# An antibody Fv against a helical face of quinol monooxygenase YgiN

The binder covered a helical surface on quinol monooxygenase YgiN from Streptomycetaceae, where alanines, a glycine and an arginine lay among several acidic side chains. All structures and binding effects described here were predicted by computation, and none was measured.

Target sequence: MSVVVTAVVHPKQGKLEEALAAYGRYIDAVHAEPGCELYALHTDGSSIVVIEKWASRADLDAHAKGEVLAALGPELDALRERPADVTVLEPRPAGGGRGAL

Starting Fv: VH: EVQLQESGPSLVKPSQTLSLTCSVTGDFDEFSFRSWIRKFPGNKLEYMGYIYSKNVTNYHPSLKSRISITRDTSKNQYYLQLNSVTTEDTATYYCASTNTYVWGAGTTVTVSS VL: DIVLTQSPATLSVTPGDSVSLSCRASQSIFRFFHWYQQKSHESPRLLIKYGKKLDSGIPSRFSGSGSGTDFTLSINSVETEDFGMYFCQQILSKPTTFGGGTKLEIK

Structure prediction before any mutation:
Amino acid sequence: MSVVVTAVVHPKQGKLEEALAAYGRYIDAVHAEPGCELYALHTDGSSIVVIEKWASRADLDAHAKGEVLAALGPELDALRERPADVTVLEPRPAGGGRGAL
Amino acid sequence: EVQLQESGPSLVKPSQTLSLTCSVTGDFDEFSFRSWIRKFPGNKLEYMGYIYSKNVTNYHPSLKSRISITRDTSKNQYYLQLNSVTTEDTATYYCASTNTYVWGAGTTVTVSS
Amino acid sequence: DIVLTQSPATLSVTPGDSVSLSCRASQSIFRFFHWYQQKSHESPRLLIKYGKKLDSGIPSRFSGSGSGTDFTLSINSVETEDFGMYFCQQILSKPTTFGGGTKLEIK
């Protein structure tokens, strides 16, 4: 029912922090979208990894077509080498709370 | 909880540079958007710009030629410089944290000879 | 720039009245819209995010509605601490802009 997503963004040389800033300006809006349970930014110093959890695939699909990405997407396109590498994952929780997103 | 406090001169002469300091206390978030906003006589608000992590800045286009926002993370401070001021820059200046929606108390700056 | 037009400029009411404040955008801003309150000698305070999401600690007598170009802030049964200025803000496009404000004052 819920889905987990990883999105790996590859900023152009010297554009990592501008790309993070673009995400930062819209992050509250993403968190306000129906079914958004997690939308968290990470970096290894060169790429951005967004880890997401959505209550349903339908909520994820609505996010993908939504107004926030329509505003954020063009800003990121100007800052990245290519489209993000997006992987949609089925949760397989194990153990207690530490084994689930 | 984050608190912000503006400091600087209350009177600046035309053609001079207005310099203000925002001091940040309380829970610190190094990935916050540190912004300046001003309110003119007559209650018009203008978003002047921000500084973000690694000194990424964004400025209002009408101010871009004369504004600078900088920071000193070791002091938990960030700064506004506005060059070549005129009487039209008379306003109450607020520092604000965009991601927490917290505003400082504001400081009124009059530009007058 | 996206222009926000607030109306009325001044609204005079008696405590206990219910009121609505309007903000109209010059083009659709979807839900990228906030309401702020500013009382005399205080800094602005966020009331409502994204058109209708009540901020933490804001009394439930405040509510927001609308989308696209027409937004309304409603106060059910105005209390004496509610008098002051109210500003709207659009956050869709740079530069972010504010409305001219509505003054809520005691009749």
């Amino acid at each position: 029912m819920s889905v987990v997503v990883t999105a790996v963004v590859h900023p152009k040389q010297g554009k990592l922090e501008e790309a993070l800033a673009a995400y930062g300006r819209y992050i509250d809006a993403v968190h306000a979208e129906p079914g958004c349970e997690l939308y968290a930014l990470h970096t290894d110093g060169s790429s951005i990894v967004v880890i997401e959890k959505w209550a349903s695939r339908a909520d994820l699909d609505a996010h993908a077509k939504g107004e926030v990405l329509a505003a954020l997407g063009p800003e990121l396109d100007a800052l990245r080498e290519r489209p993000a590498d997006v992987t949609v994952l089925e949760p397989r929780p194990a153990g207690g709370g530490r084994g689930a997103l | 909880e984050v608190q912000l406090q503006e400091s600087g001169p209350s009177l600046v002469k035309p053609s001079q540079t207005l310099s203000l300091t925002c001091s940040v206390t309380g829970d610190f978030d190094e990935f916050s958007f540190r912004s300046w906003i001003r309110k003119f006589p007559g209650n018009k608000l203008e978003y002047m710009g921000y500084i973000y992590s690694k000194n990424v800045t964004n400025y209002h286009p009408s101010l871009k030629s004369r504004i600078s926002i900088t920071r000193d993370t070791s002091k938990n401070q960030y700064y506004l410089q506005l060059n070549s001021v005129t009487t039209e820059d008379t306003a109450t200046y607020y520092c604000a944290s965009t991601n927490t929606y917290v505003w400082g108390a504001g400081t009124t700056v009059t530009v007058s000879s | 720039d996206i222009v926000l037009t607030q109306s009325p400029a001044t609204l005079s009411v008696t405590p206990g009245d219910s009121v609505s404040l309007s903000c109209r955008a010059s083009q659709s801003i979807f839900r990228f819209f906030h309401w702020y309150q500013q009382k005399s000698h205080e800094s602005p305070r966020l009331l409502i995010k994204y058109g209708k999401k009540l901020d933490s600690g804001i009394p439930s007598r405040f509510s927001g509605s609308g989308s696209g170009t027409d937004f309304t802030l409603s106060i059910n049964s105005v209390e004496t601490e509610d008098f002051g200025m109210y500003f709207c803000q659009q956050i869709l496009s740079k530069p972010t802009t504010f409305g001219g404000g509505t003054k809520l004052e005691i009749k």

Numbering runs sequentially along each chain and follows no antibody scheme. Binder residues are labelled heavy-chain or light-chain, and all others belong to the target. Each trial was made on the baseline, the best design up to that point, and compared with it.

## The heavy chain along Glu17 to Arg25

Modelling threonine in place of heavy-chain Phe33 together with tryptophan in place of light-chain Leu92 suggested far poorer binding. The phenylalanine had rested on Ala21, Gly24 and Arg25, while the leucine had only grazed Tyr26 and Ala71. The variant could not be placed reliably on the target, and either mutation might have been responsible.

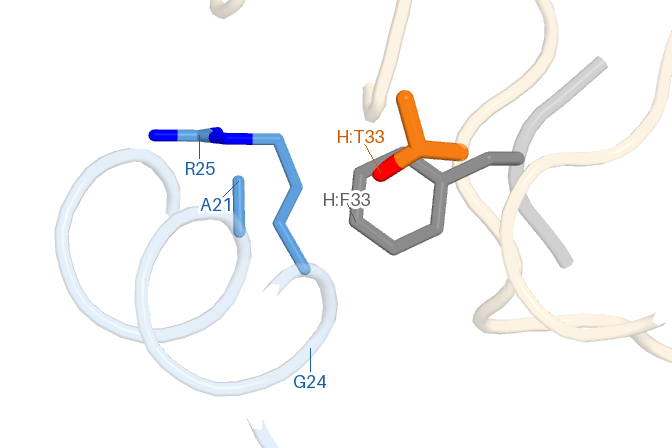
Threonine (orange) in place of heavy-chain Phe33 (gray), with target Ala21, Gly24 and Arg25 (blue). Throughout, dashed lines are the polar contacts of just the one model drawn; the discussion ignores those that don't recur across predictions.

Given aspartate in place of heavy-chain Phe33, the binder was predicted to bind far less readily. No dependable arrangement of the complex emerged. Alanine and glycine leave a flat patch that a ring can cover, and a short, charged side chain probably could not replace that cover, even with Arg25 nearby.

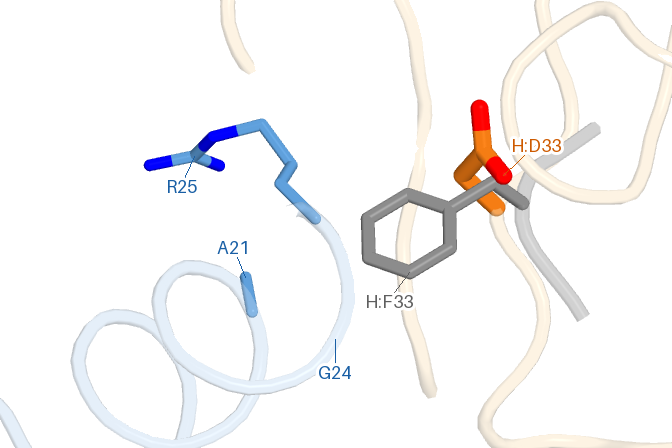
Aspartate in place of heavy-chain Phe33, with target Ala21, Gly24 and Arg25.

When phenylalanine was introduced in place of heavy-chain Ser53, the predicted complex was much weaker. The serine had made only glancing contact with Glu17, and the variant's position on the target was uncertain. A bulky ring may have crowded this edge or distorted the CDR2 loop.

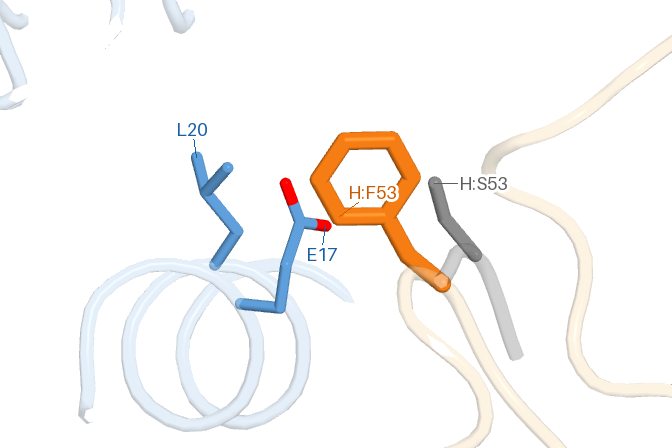
Phenylalanine in place of heavy-chain Ser53, overlaid on the earlier design's pose, with target Glu17 and Leu20.

## The CDR2 and CDR3 loops and the acidic rim

With glycine in place of light-chain Ser93, the modelled interaction was strengthened, and this variant became the baseline. Neither residue touched the target consistently, so the contacts did not explain the gain. Glycine may have allowed the CDR3 loop a more suitable backbone shape.

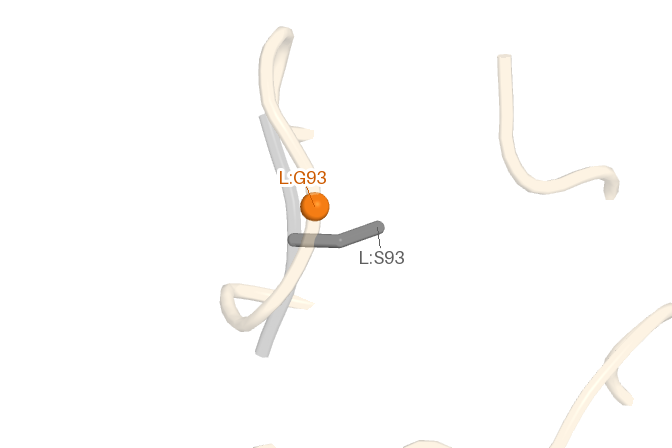
Glycine in place of light-chain Ser93, with no target residue close enough to be drawn.

For valine in place of heavy-chain Tyr52, affinity was expected to decrease. The tyrosine had covered Leu20 and Ala21, whereas valine only brushed Ala21. Heavy-chain Phe31 gained contact with Leu20 and light-chain Lys94 with Arg25, but heavy-chain Tyr50 lost its packing against Arg25. Valine seemed too short to span this nonpolar patch.

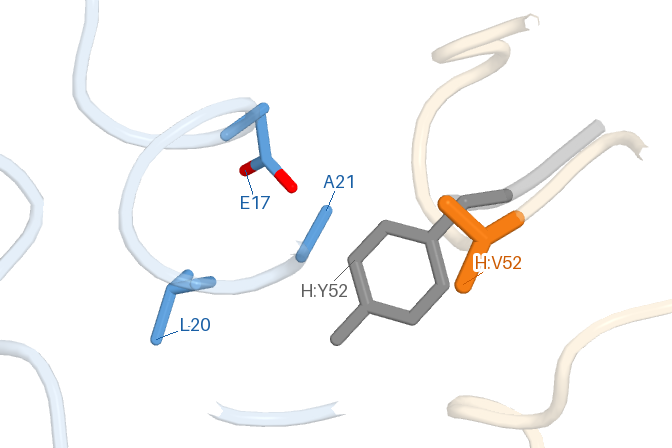
Valine in place of heavy-chain Tyr52, with target Glu17, Leu20 and Ala21.

With phenylalanine in place of heavy-chain Val56 and serine in place of light-chain Arg31, the predicted interface was better than the baseline's, and both mutations were carried forward. The ring kept valine's contacts with Glu17 and Glu18 and also reached Ala21. The serine exchanged a salt bridge to Glu67 for two hydrogen bonds to that residue, one involving backbone.

Elsewhere, heavy-chain Tyr101 gained packing against Asp28, while heavy-chain Tyr50 and Lys54 lost theirs against Arg25 and Glu17, respectively. Broader coverage and closer polar pairing were both plausible causes, and neither mutation could be credited alone.

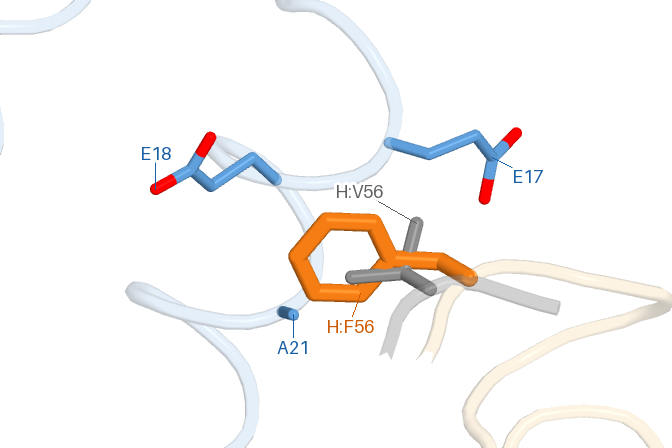
Phenylalanine in place of heavy-chain Val56, with target Glu17, Glu18 and Ala21.

Modelling phenylalanine in place of heavy-chain Asn99 suggested poorer binding. Neither side chain made lasting contact with the target, but light-chain Tyr50 lost a hydrogen bond to Asp28. The added bulk may have acted indirectly, by displacing neighbouring binder residues.

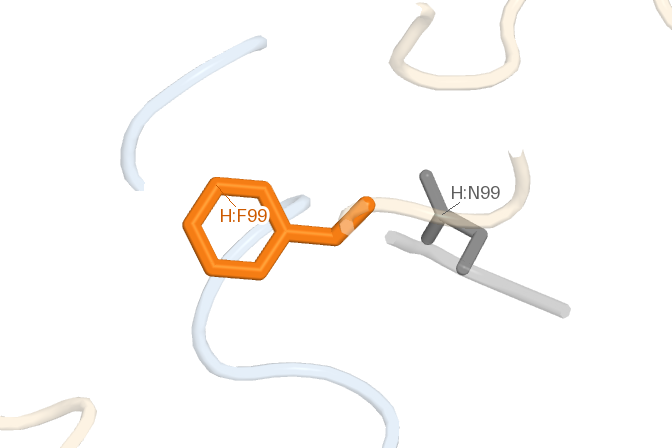
Phenylalanine in place of heavy-chain Asn99, with the old binder overlaid on the new pose and no target residue close enough to be drawn.

## The stretch from Leu20 to Ala32

Carrying isoleucine in place of heavy-chain Phe33 and valine in place of light-chain Ile29, the binder was predicted to bind less readily. The new isoleucine kept contact with Gly24 and Arg25 but missed Ala21, and light-chain position 29 had no regular target contact in either form. Heavy-chain Tyr50 regained packing against Arg25, and light-chain Lys53 formed a hydrogen bond to the Ala32 backbone. Reduced coverage of Ala21 was a plausible cause, although the two mutations were not separated.

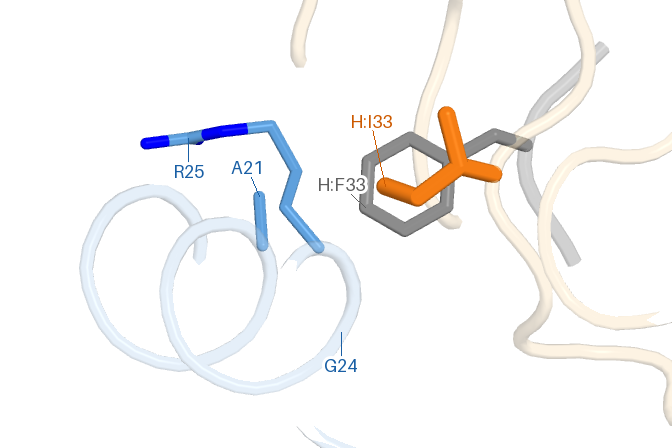
Isoleucine in place of heavy-chain Phe33, with target Ala21, Gly24 and Arg25.

When glutamate was introduced in place of heavy-chain Tyr52, the computed complex was far weaker. The ring had lain across Leu20 and Ala21, and no trustworthy binding arrangement was found for the variant. A carboxylate was probably ill suited to a nonpolar patch beside the negatively charged Glu17.

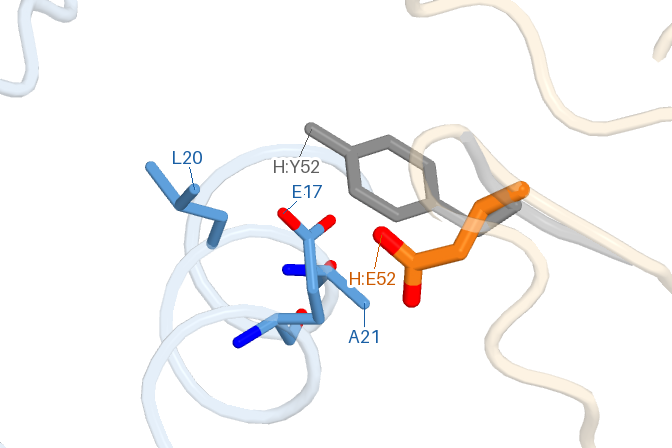
Glutamate in place of heavy-chain Tyr52, overlaid on the earlier design's pose, with target Glu17, Leu20 and Ala21.

In the variant with aspartate in place of both heavy-chain Phe33 and light-chain Tyr50, the predicted interaction was greatly weakened. Beyond the phenylalanine's contacts, the tyrosine had rested against Asp28 and Ala29 and hydrogen-bonded to Asp28 and the Ala29 backbone. The variant could not be positioned with confidence. Repulsion from Asp28 was conceivable, but the heavy-chain mutation had already caused a large loss alone, so the light-chain contribution remained unknown.

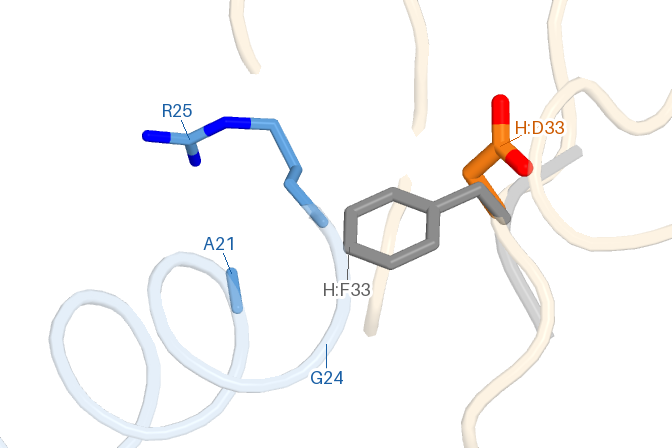
Aspartate in place of heavy-chain Phe33, overlaid on the earlier design's pose, with target Ala21, Gly24 and Arg25.

## Glu67 and the Leu20–Ala21 patch

For tyrosine in place of light-chain Phe30, affinity was expected to stay about the same, and the baseline was retained. Both rings lay against Glu67, and the added hydroxyl found no new partner.

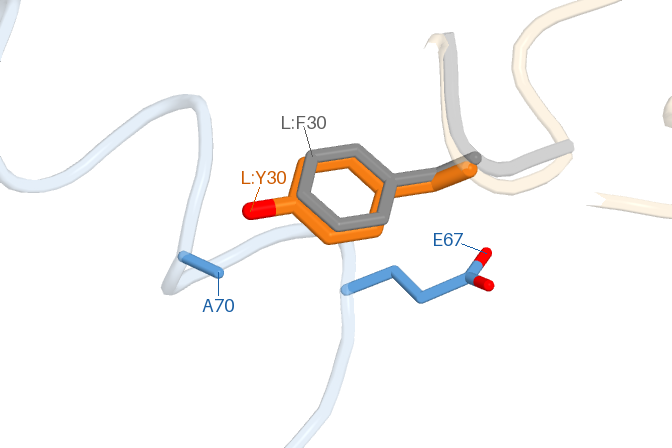
Tyrosine in place of light-chain Phe30, with target Glu67 and Ala70.

With serine in place of heavy-chain Tyr52, the predicted interface was far worse than the baseline's. No convincing placement was found for a binder lacking this cover over Leu20 and Ala21. Since nonpolar valine had cost less than serine or glutamate, both size and hydrophobic surface appeared to matter here.

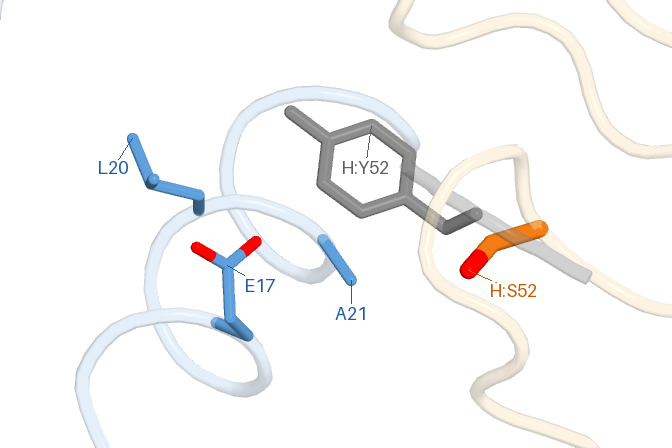
Serine in place of heavy-chain Tyr52, with target Glu17, Leu20 and Ala21.

Modelling alanine in place of light-chain Ser31 suggested poorer binding. Both hydrogen bonds to Glu67 disappeared, leaving only a marginal contact. The two residues differ by just a hydroxyl, so that group probably secured Glu67, although this did not establish that serine was better than the original arginine.

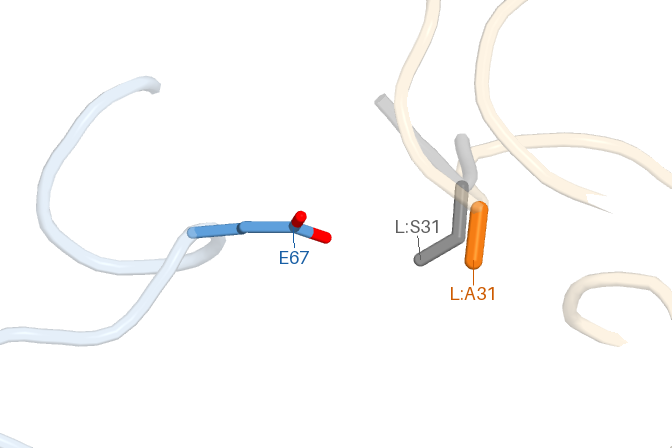
Alanine in place of light-chain Ser31, with target Glu67.

## The CDR3 loops and the Glu18 edge

Given isoleucine in place of light-chain Pro95, the binder was predicted to bind more readily, and it became the baseline. Neither residue engaged the target steadily, but the neighbouring contacts changed. The backbone of light-chain Gly93 formed hydrogen bonds to Arg25 and Tyr26. Light-chain Lys94 traded a salt bridge with Glu75 for one with Glu18 and lost its unfavorable charge pairing with Arg25.

Removing proline's backbone constraint probably let the loop settle differently. These gains apparently outweighed the further loss of a salt bridge between light-chain Lys49 and Asp28.

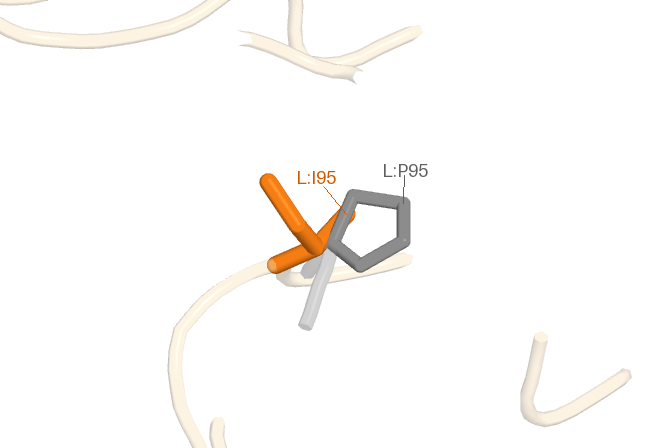
Isoleucine in place of light-chain Pro95, with no target residue close enough to be drawn.

When tyrosine was introduced in place of heavy-chain Phe56, the predicted complex was essentially no different, and phenylalanine was kept. Either ring covered Glu17, Glu18 and Ala21, suggesting that the hydroxyl added little.

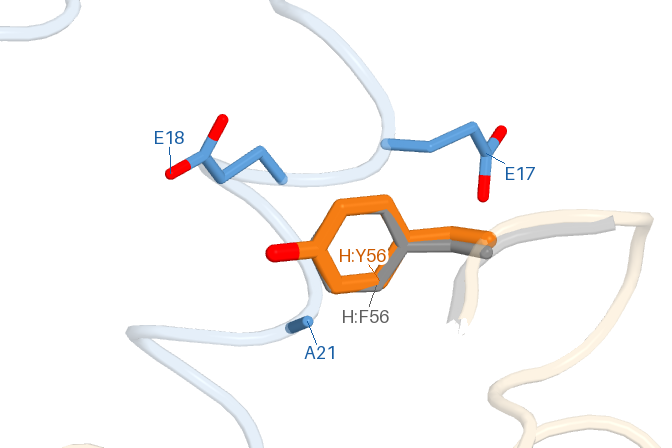
Tyrosine in place of heavy-chain Phe56, with target Glu17, Glu18 and Ala21.

With glycine in place of heavy-chain Asn99, the modelled interaction was preserved, and the baseline stood. Position 99 still made no steady target contact, and the return of the salt bridge from light-chain Lys49 to Asp28 brought no clear benefit. Losing bulk here seemed easier to accommodate than adding it.

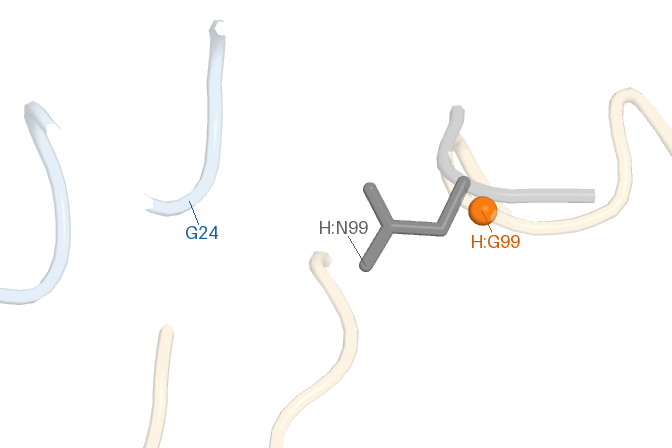
Glycine in place of heavy-chain Asn99, with target Gly24.

## The complete interface

The best design carried phenylalanine in place of heavy-chain Val56, with serine, glycine and isoleucine in place of light-chain Arg31, Ser93 and Pro95, respectively. It was predicted to bind far better than the starting Fv, and its interface was modelled with confidence.

Final Fv: VH: EVQLQESGPSLVKPSQTLSLTCSVTGDFDEFSFRSWIRKFPGNKLEYMGYIYSKNFTNYHPSLKSRISITRDTSKNQYYLQLNSVTTEDTATYYCASTNTYVWGAGTTVTVSS VL: DIVLTQSPATLSVTPGDSVSLSCRASQSIFSFFHWYQQKSHESPRLLIKYGKKLDSGIPSRFSGSGSGTDFTLSINSVETEDFGMYFCQQILGKITTFGGGTKLEIK

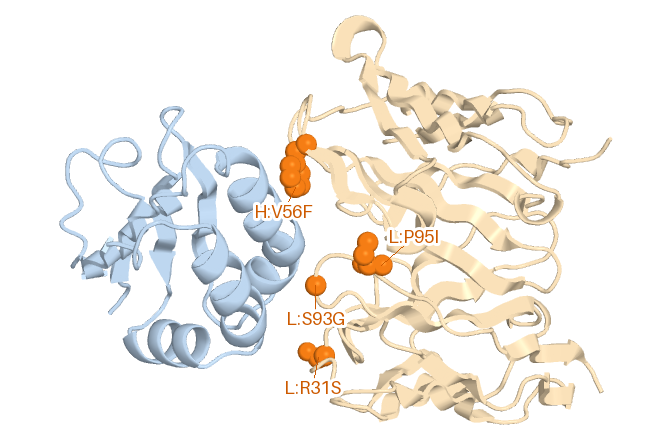
The final complex, with the target pale blue, the binder pale orange and the side chains that differ from the start as orange spheres.

The predictions favored aromatic cover over Leu20, Ala21, Gly24 and Arg25, supplied by heavy-chain Phe33 and Tyr52. Either phenylalanine or tyrosine served at heavy-chain position 56, over Glu17, Glu18 and Ala21, and at light-chain position 30, against Glu67. Light-chain Phe32, never varied, covered Tyr26, Glu67, Val68 and Ala71.

Polar target residues were met largely by hydroxyl-bearing side chains: light-chain Ser31 at Glu67, heavy-chain Ser53 at Glu17, heavy-chain Tyr50 at Arg25, and both heavy-chain Tyr101 and light-chain Tyr50 at Asp28. In light-chain CDR3, the predictions favored glycine at 93 and isoleucine over proline at 95, a combination that brought the backbone to Arg25 and Tyr26 and light-chain Lys94 to Glu18.

They argued against smaller or acidic side chains at heavy-chain positions 33 and 52, bulky rings at heavy-chain positions 53 and 99, and removal of the hydroxyl from light-chain Ser31.